# Learning what CutA asks of a minibinder

The target is the periplasmic divalent cation tolerance protein, CutA.

Target sequence: MEANIIFTTVPNKEVGDQIANYLVKHKLAACVNILPTVTSIYKWKGKVQKEEELLLMIKSIKQLNVASFEAIKNIHPYDTPEIITVEINDGDPAYLNWISTIIE

Starting binder, the first incumbent: SVRARAEKLLARMETLLEAAQKDGSALAVRAIMIVIEDMYAKFLKENASDDPESVEMRRIVRERAEEVMRILERMLQ

In silico complex, binder last:
């Protein structure tokens, strides 16, 4: 099993809570951190946009990524939500083992 | 449209089925079954109209969802 982090941004706390609770309840994630207020700056229709959102850091395993992506999309209000992954290259063995144990 | 939403759901179910078949672990299969059930339930709720296209799309989605679930259940045996 290989631990990774899924990142997704959500427009408000209610959506973030729904996604986080779903993923933890169904053991798609061991832990979800919800970071309050991030500023998203991006270009849309020729103009620079600025939005305040929340960021989810989702600790899980690669084996469950596809299930997690589809679960997030099923809850997320956007047609194409930001969902990306980062491999956990190294970490404290006890913590990484905990991730696997909680998900199993 | 209901047809566009149904086609999107069918494609997403196929993506999940392919992931289950590639990995095959009981962990992944059970997680995928839960997600498919919730995706299907949401589609039914959002497309409950009695117009003919909605009725037809619900039938098509139901038949495929039932077949996908049978395949996944056999993988757990």

Every structure here is modelled, and every verdict on binding comes from a computed judgement of the interface, not from a measurement.

## 1. K8R

Is K8R a favourable change for binding CutA? Lys8 sits on the binder's helix 1 and has no steady contact with the target.

Neutral, by prediction: neither favourable nor harmful, so the incumbent stays. Arg8 finds no steady contact either. The mutation swaps one positive side chain for another away from the target, which probably explains why so little changes.

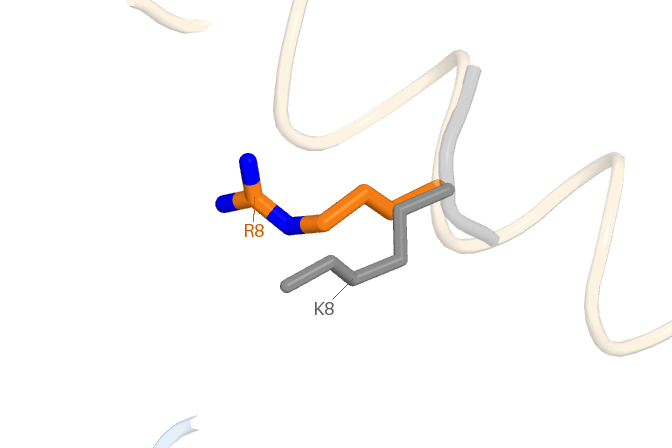
K8R, with the old side chain in gray and the new one in orange; no target residue, which would be blue, is close enough to be drawn. Each close-up shows one of several predicted models, with close polar atoms joined by dashes; some don't hold up in repeat predictions, and the text doesn't count them.

## 2. I32A

Can the I32A mutant out-bind the incumbent? Ile32, on the binder's helix 2, only grazes the target's Ala67.

Yes, it is predicted to, by a plain margin, and Ala32 is carried forward. The surprise is that Ala32 has no steady contact with CutA at all. The contacts don't explain the gain; they show only that the larger side chain isn't needed here.

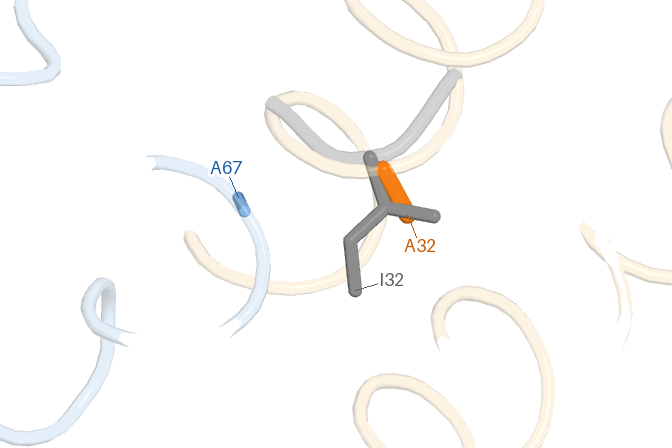
I32A beside the target's Ala67.

## 3. D23Y, L27I and E37R

Is the mutant carrying D23Y, L27I and E37R worse at binding than the incumbent? Asp23, on helix 1, hydrogen-bonds to the target's Gln63 and packs against it. Leu27, on helix 2, packs on Leu64 and Ile103 of CutA. Glu37, also on helix 2, has no steady contact.

No, it's predicted to be plainly better, and all three mutations join the incumbent. Tyr23 still packs on Gln63 but without the hydrogen bond, Ile27 packs on Leu64 and Glu104, and Arg37 just reaches His26. Elsewhere, the binder's Arg12 stops packing on Lys73. These contacts don't clearly account for the gain, and three mutations made together can't be credited separately.

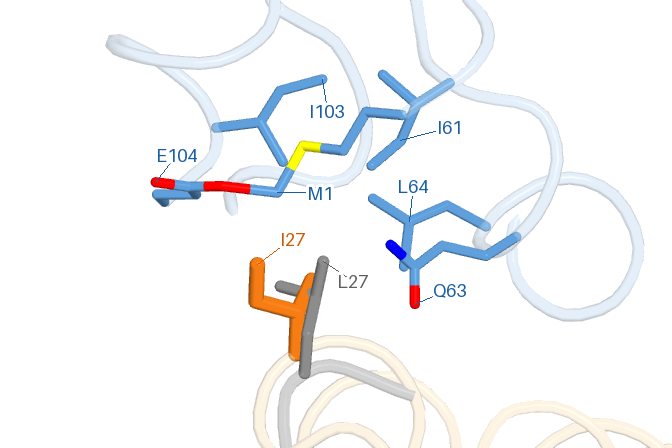
L27I among the target's Met1, Ile61, Gln63, Leu64, Ile103 and Glu104.

## 4. R12E, S25E and D38N

Should R12E, S25E and D38N go into an affinity-maturation round together? Arg12, on helix 1, forms a salt bridge with the target's Glu70, hydrogen-bonds to that residue's backbone and packs on it, despite having Lys73 nearby. Ser25, in the loop between the helices, hydrogen-bonds to Gln63. Asp38, on helix 2, hydrogen-bonds to Tyr22 and packs on it.

No; together they are predicted to undermine binding badly, and the incumbent stays. Glu12 now sets a negative charge near the negative Glu70, a likely contributor to the loss. Glu25 makes only marginal contact with Gln63, and Asn38 keeps the packing on Tyr22 but not the hydrogen bond. Ile27 gains packing on Ile103, which doesn't rescue the mutant.

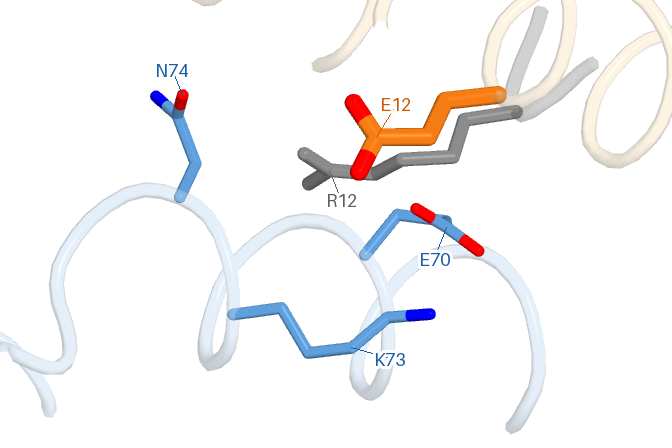
R12E facing the target's Glu70, Lys73 and Asn74.

## 5. R12N, Y23N and A31S

A quick check on R12N, Y23N and A31S: gain, loss or wash? Arg12 holds Glu70 through its salt bridge and hydrogen bond, Tyr23 packs on Gln63, and Ala31, on helix 2, lightly touches the target's Leu28, Leu64 and Ala67.

A large loss, by prediction, so the incumbent stays. Asn12 still packs on Glu70 but has no charge to pair with it, which probably hurts. Asn23 keeps only a light touch on Gln63, while Ser31 has the same faint contacts as Ala31. How the loss divides among the three is unknown.

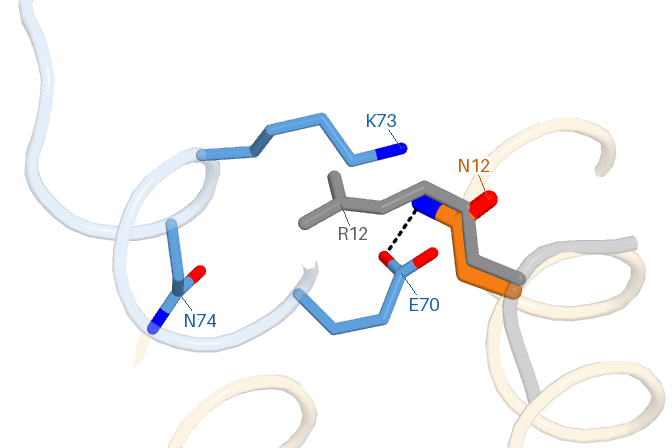
R12N near the target's Glu70, Lys73 and Asn74.

## 6. I27A

Is I27A a favourable change for binding the target? In the incumbent, Ile27 packs on CutA's Leu64 and Glu104 from helix 2.

It's predicted to be neutral, and the incumbent stays. Ala27 keeps only slight contact with Leu64. Trimming the side chain costs contacts but no predicted binding, so this position seems to contribute little.

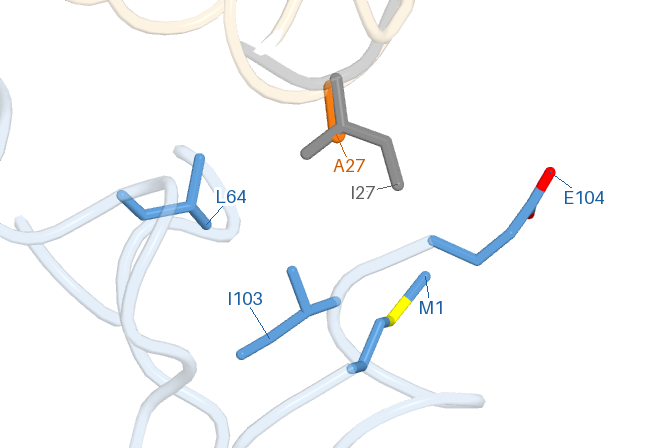
I27A beside the target's Met1, Leu64, Ile103 and Glu104.

## 7. I27M

Can the I27M mutant out-bind the incumbent? The starting point is again Ile27, packed on Leu64 and Glu104.

No, the prediction is a tie, and the incumbent stays. Met27 packs on six target residues: Met1, Ile61, Gln63, Leu64, Ile103 and Glu104. That extra reach earns nothing in the prediction, which again suggests that contact at this position counts for little.

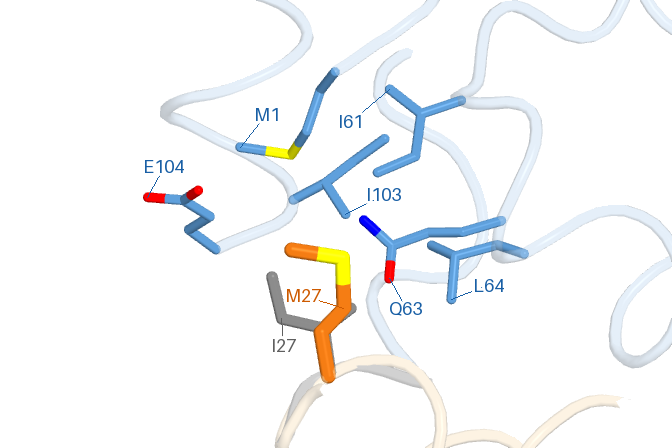
I27M among the target's Met1, Ile61, Gln63, Leu64, Ile103 and Glu104.

## 8. T15S

Is the T15S mutant worse at binding than the incumbent? Thr15, on helix 1, lightly touches the target's Val66 and Glu70.

No, the two are predicted to be comparable, and the incumbent stays. Ser15 has the same light contacts. The mutation removes one methyl group and keeps the hydroxyl, a small change that fits the small effect.

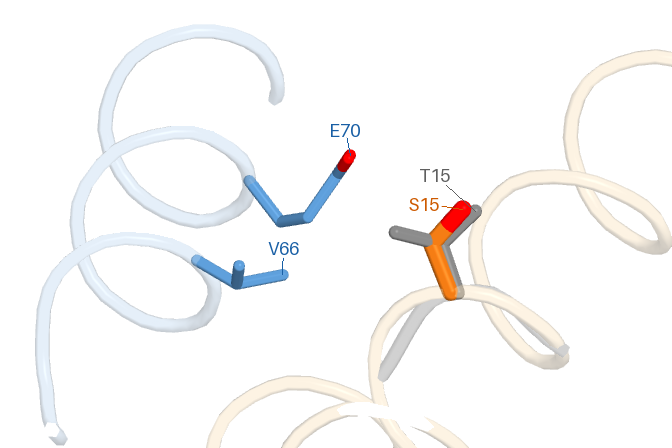
T15S near the target's Val66 and Glu70.

## 9. I27R

Should I27R go into an affinity-maturation round? Ile27 packs on Leu64 and Glu104, and the negative Glu104 might welcome a positive partner.

Optional; predicted binding seems unaffected, and the incumbent stays. Arg27 does form a salt bridge with Glu104, and it packs on Ile61, Leu64 and Glu104. Even so, the new charge pair brings no predicted benefit, in keeping with a position that tolerates very different side chains.

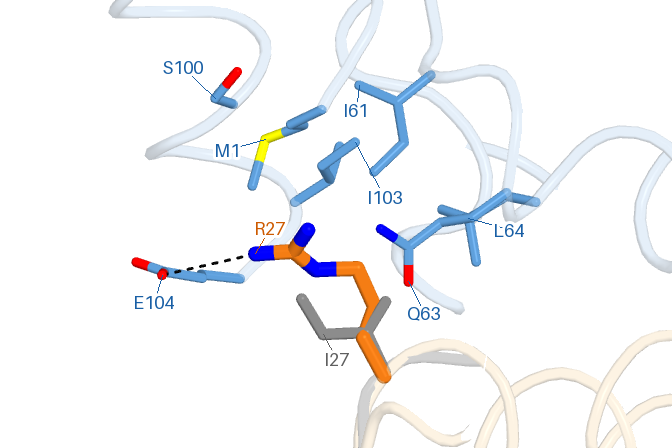
I27R among the target's Met1, Ile61, Gln63, Leu64, Ser100, Ile103 and Glu104.

## 10. R12Y

R12Y on its own: gain, loss or wash? Arg12 offers Glu70 a salt bridge, a hydrogen bond to its backbone and packing.

A loss, by prediction, and the incumbent stays. Tyr12 packs on both Glu70 and Lys73, so it isn't short of contact. What it lacks is a positive charge to pair with Glu70, the likeliest reason for the drop.

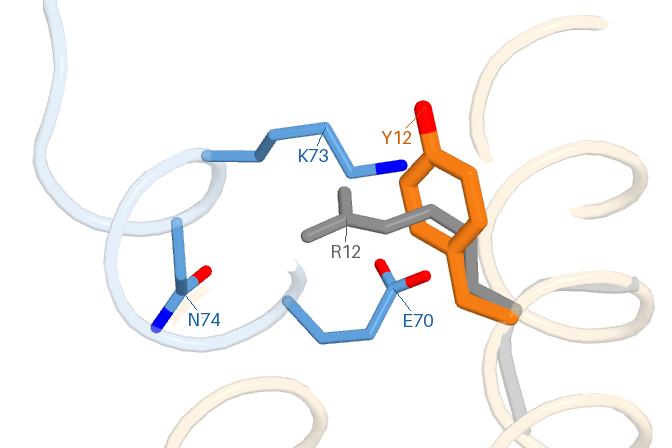
R12Y against the target's Glu70, Lys73 and Asn74.

## 11. K8R, Y23D and M39A

Would K8R, Y23D and M39A together be a favourable change? Lys8 has no steady contact, Tyr23 packs on the target's Gln63, and Met39, on helix 2, packs on Asn74.

Unfavourable, by prediction, and the incumbent stays. Arg8 still contacts nothing steadily, Asp23 still packs on Gln63, and Ala39 is left with a faint touch on Asn74. Arg12 regains packing on Lys73. The shorter side chain at position 39 may be part of the problem, but Y23D could matter too.

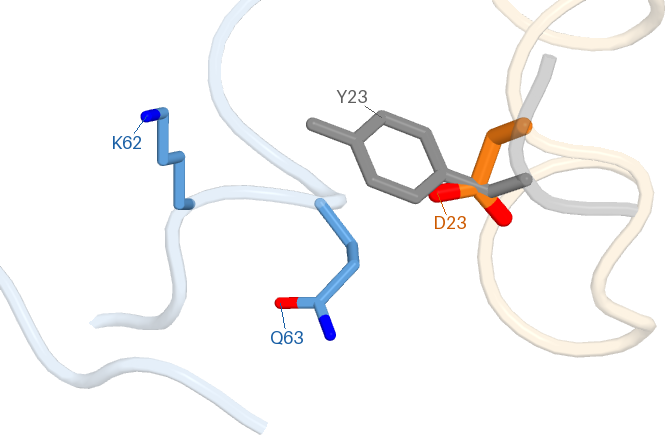
Y23D near the target's Lys62 and Gln63.

## 12. K22R, A28V and M39A

Can a mutant with K22R, A28V and M39A out-bind the incumbent? Lys22, on helix 1, has no steady contact. Ala28, on helix 2, lightly touches Gln63 and Leu64, and Met39 packs on Asn74.

No, it is predicted to fall short, and the incumbent stays. Arg22 still has no steady contact, Val28 packs on Gln63, and Ala39 barely reaches Asn74. Arg12 now packs on Lys73 and Asn74, with its charge no longer close to that of Lys73. The added packing doesn't offset whatever is lost, perhaps at position 39.

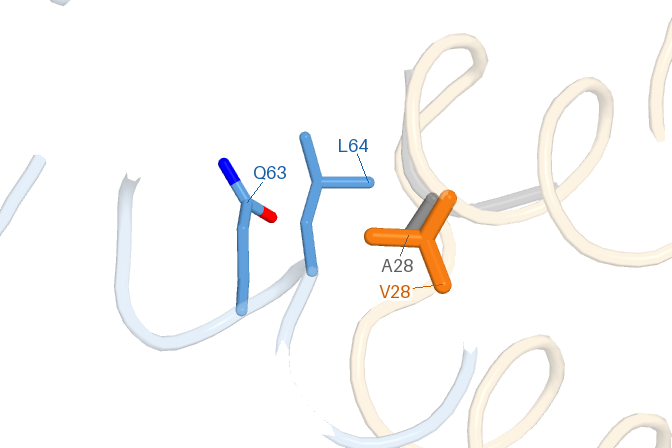
A28V beside the target's Gln63 and Leu64.

## 13. D38N

Is the D38N mutant worse at binding than the incumbent? Asp38 hydrogen-bonds to the target's Tyr22 and packs on it.

Yes, it is predicted to be worse, and the incumbent stays. Asn38 is almost the same size and still packs on Tyr22, but the hydrogen bond is gone. With nothing else changed, that loss is the likely cause, and D38N probably also contributed to the earlier failure alongside R12E and S25E.

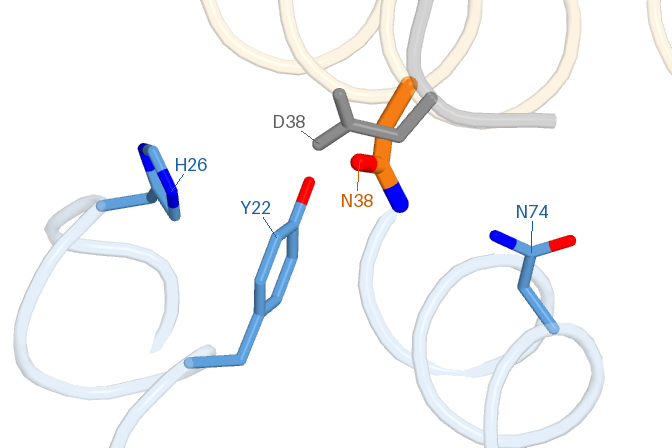
D38N near the target's Tyr22, His26 and Asn74.

## 14. L16F, Y23V and A28I

Should L16F, Y23V and A28I go into an affinity-maturation round? Leu16, on helix 1, packs on the target's Val66, Ala67 and Glu70. Tyr23 packs on Gln63, and Ala28 lightly touches Gln63 and Leu64.

No; the trio is predicted to undermine binding severely, and the incumbent stays. Phe16 packs on the same three residues, Val23 hardly meets Gln63, and Ile28 packs on Leu64. Around them, Arg12 loses its hydrogen bond to Glu70's backbone and Val35 its packing on Ala67. Asp38's backbone gains a hydrogen bond to Asn74, Met39 packs on Glu70, and Lys42 packs on Asn74. The added bulk at positions 16 and 28 may disturb the fit, though no single mutation can be blamed.

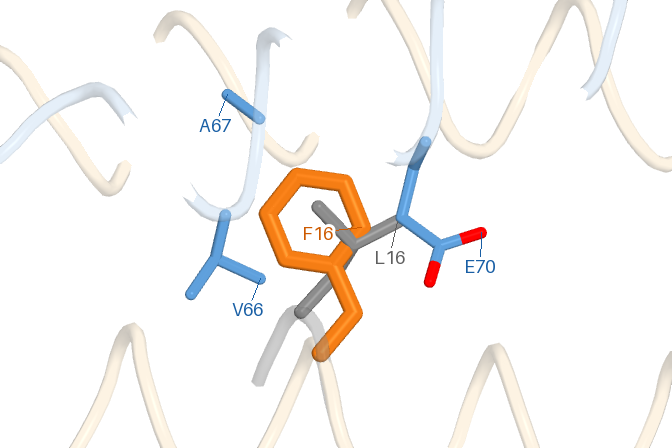
L16F against the target's Val66, Ala67 and Glu70.

## 15. A19N

A19N: gain, loss or wash? Ala19, on helix 1, packs on the target's Val66.

A wash, by prediction, so the incumbent stays. Asn19 keeps that packing and adds a hydrogen bond to the backbone of Gln63. The contacts don't show why the extra bond brings no benefit.

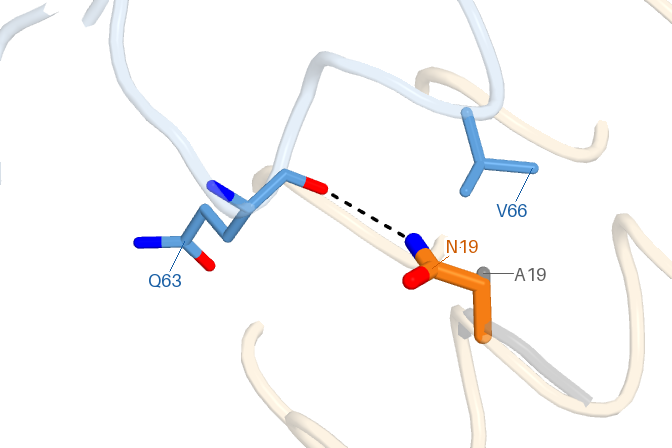
A19N near the target's Gln63 and Val66.

## 16. M39H

Is M39H a favourable change for binding CutA? Met39 packs on Asn74 from helix 2.

No, it's predicted to be unfavourable, and the incumbent stays. His39 packs on Glu70 and Asn74 and hydrogen-bonds to Glu70's backbone. Meanwhile Arg12 loses its own hydrogen bond to that backbone, and Leu16 stops packing on Val66. The new polar contact probably comes at the expense of established ones.

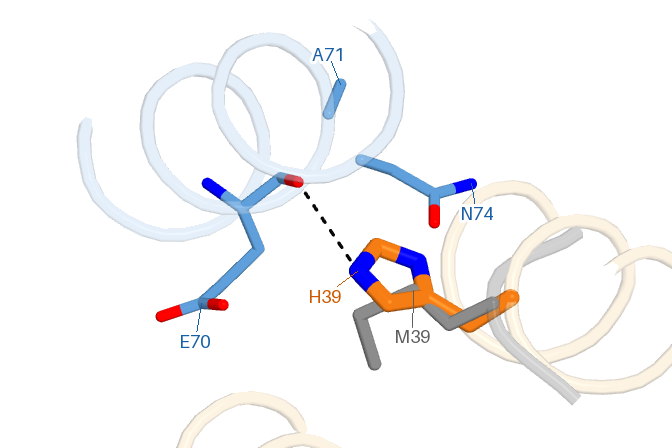
M39H among the target's Glu70, Ala71 and Asn74.

## 17. S25G, A31S and D38P

Can the mutant with S25G, A31S and D38P out-bind the incumbent? Ser25 hydrogen-bonds to Gln63, Ala31 lightly touches Leu28, Leu64 and Ala67, and Asp38 hydrogen-bonds to Tyr22 and packs on it.

No, it is predicted to fall far short, and the incumbent stays. Gly25 has no steady contact, Ser31 matches Ala31's light touches, and Pro38 only skims Tyr22 and Asn74. Two hydrogen bonds disappear at once, a likely part of the loss, though their separate shares are unknown.

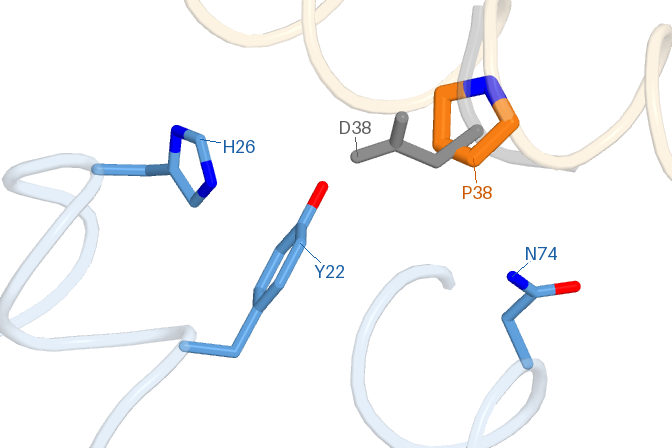
D38P near the target's Tyr22, His26 and Asn74.

## The design that stands

The best design is the starting binder plus I32A, D23Y, L27I and E37R, and it is predicted to bind plainly better than the start.

Final binder: SVRARAEKLLARMETLLEAAQKYGSAIAVRAAMIVIRDMYAKFLKENASDDPESVEMRRIVRERAEEVMRILERMLQ

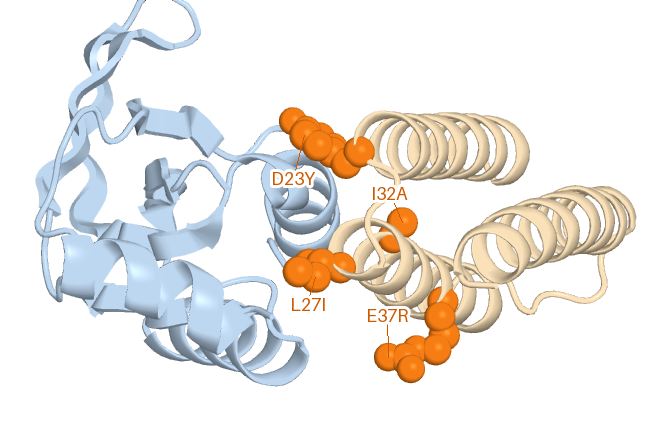
The whole final complex, with CutA in pale blue, the binder in pale orange and the side chains that differ from the start as orange spheres.

## What CutA wants from a binder

The predictions favor a positive side chain at position 12, where Arg pairs with the target's Glu70. Tyr did worse there alone, and Glu and Asn appeared in mutants that did far worse. They also favor Asp at position 38, hydrogen-bonded to Tyr22: even the near-identical Asn is predicted to cost binding.

Position 39 seems to suit Met, a long, nonpolar side chain that packs on Asn74. His did worse alone, and Ala did worse in two combinations. At position 25, Ser's hydrogen bond to Gln63 looks worth keeping, though Glu and Gly were tried only in company. The same doubt covers position 23, where Tyr arrived in a winning trio and Asn, Asp and Val sat in losing ones. Larger side chains at 16 and 28 also appeared only in losing combinations, so adding bulk there is a risk.

Other positions are forgiving. Position 27 accepts Ile, Ala, Met or Arg with little predicted difference, Asn is tolerated at 19 and Ser at 15, and position 8 can be Lys or Arg. At 32, small Ala is favored over Ile. The broader lesson is that more contacts don't guarantee better predicted binding: what the predictions favor is keeping the Glu70 and Tyr22 interactions intact before adding anything new.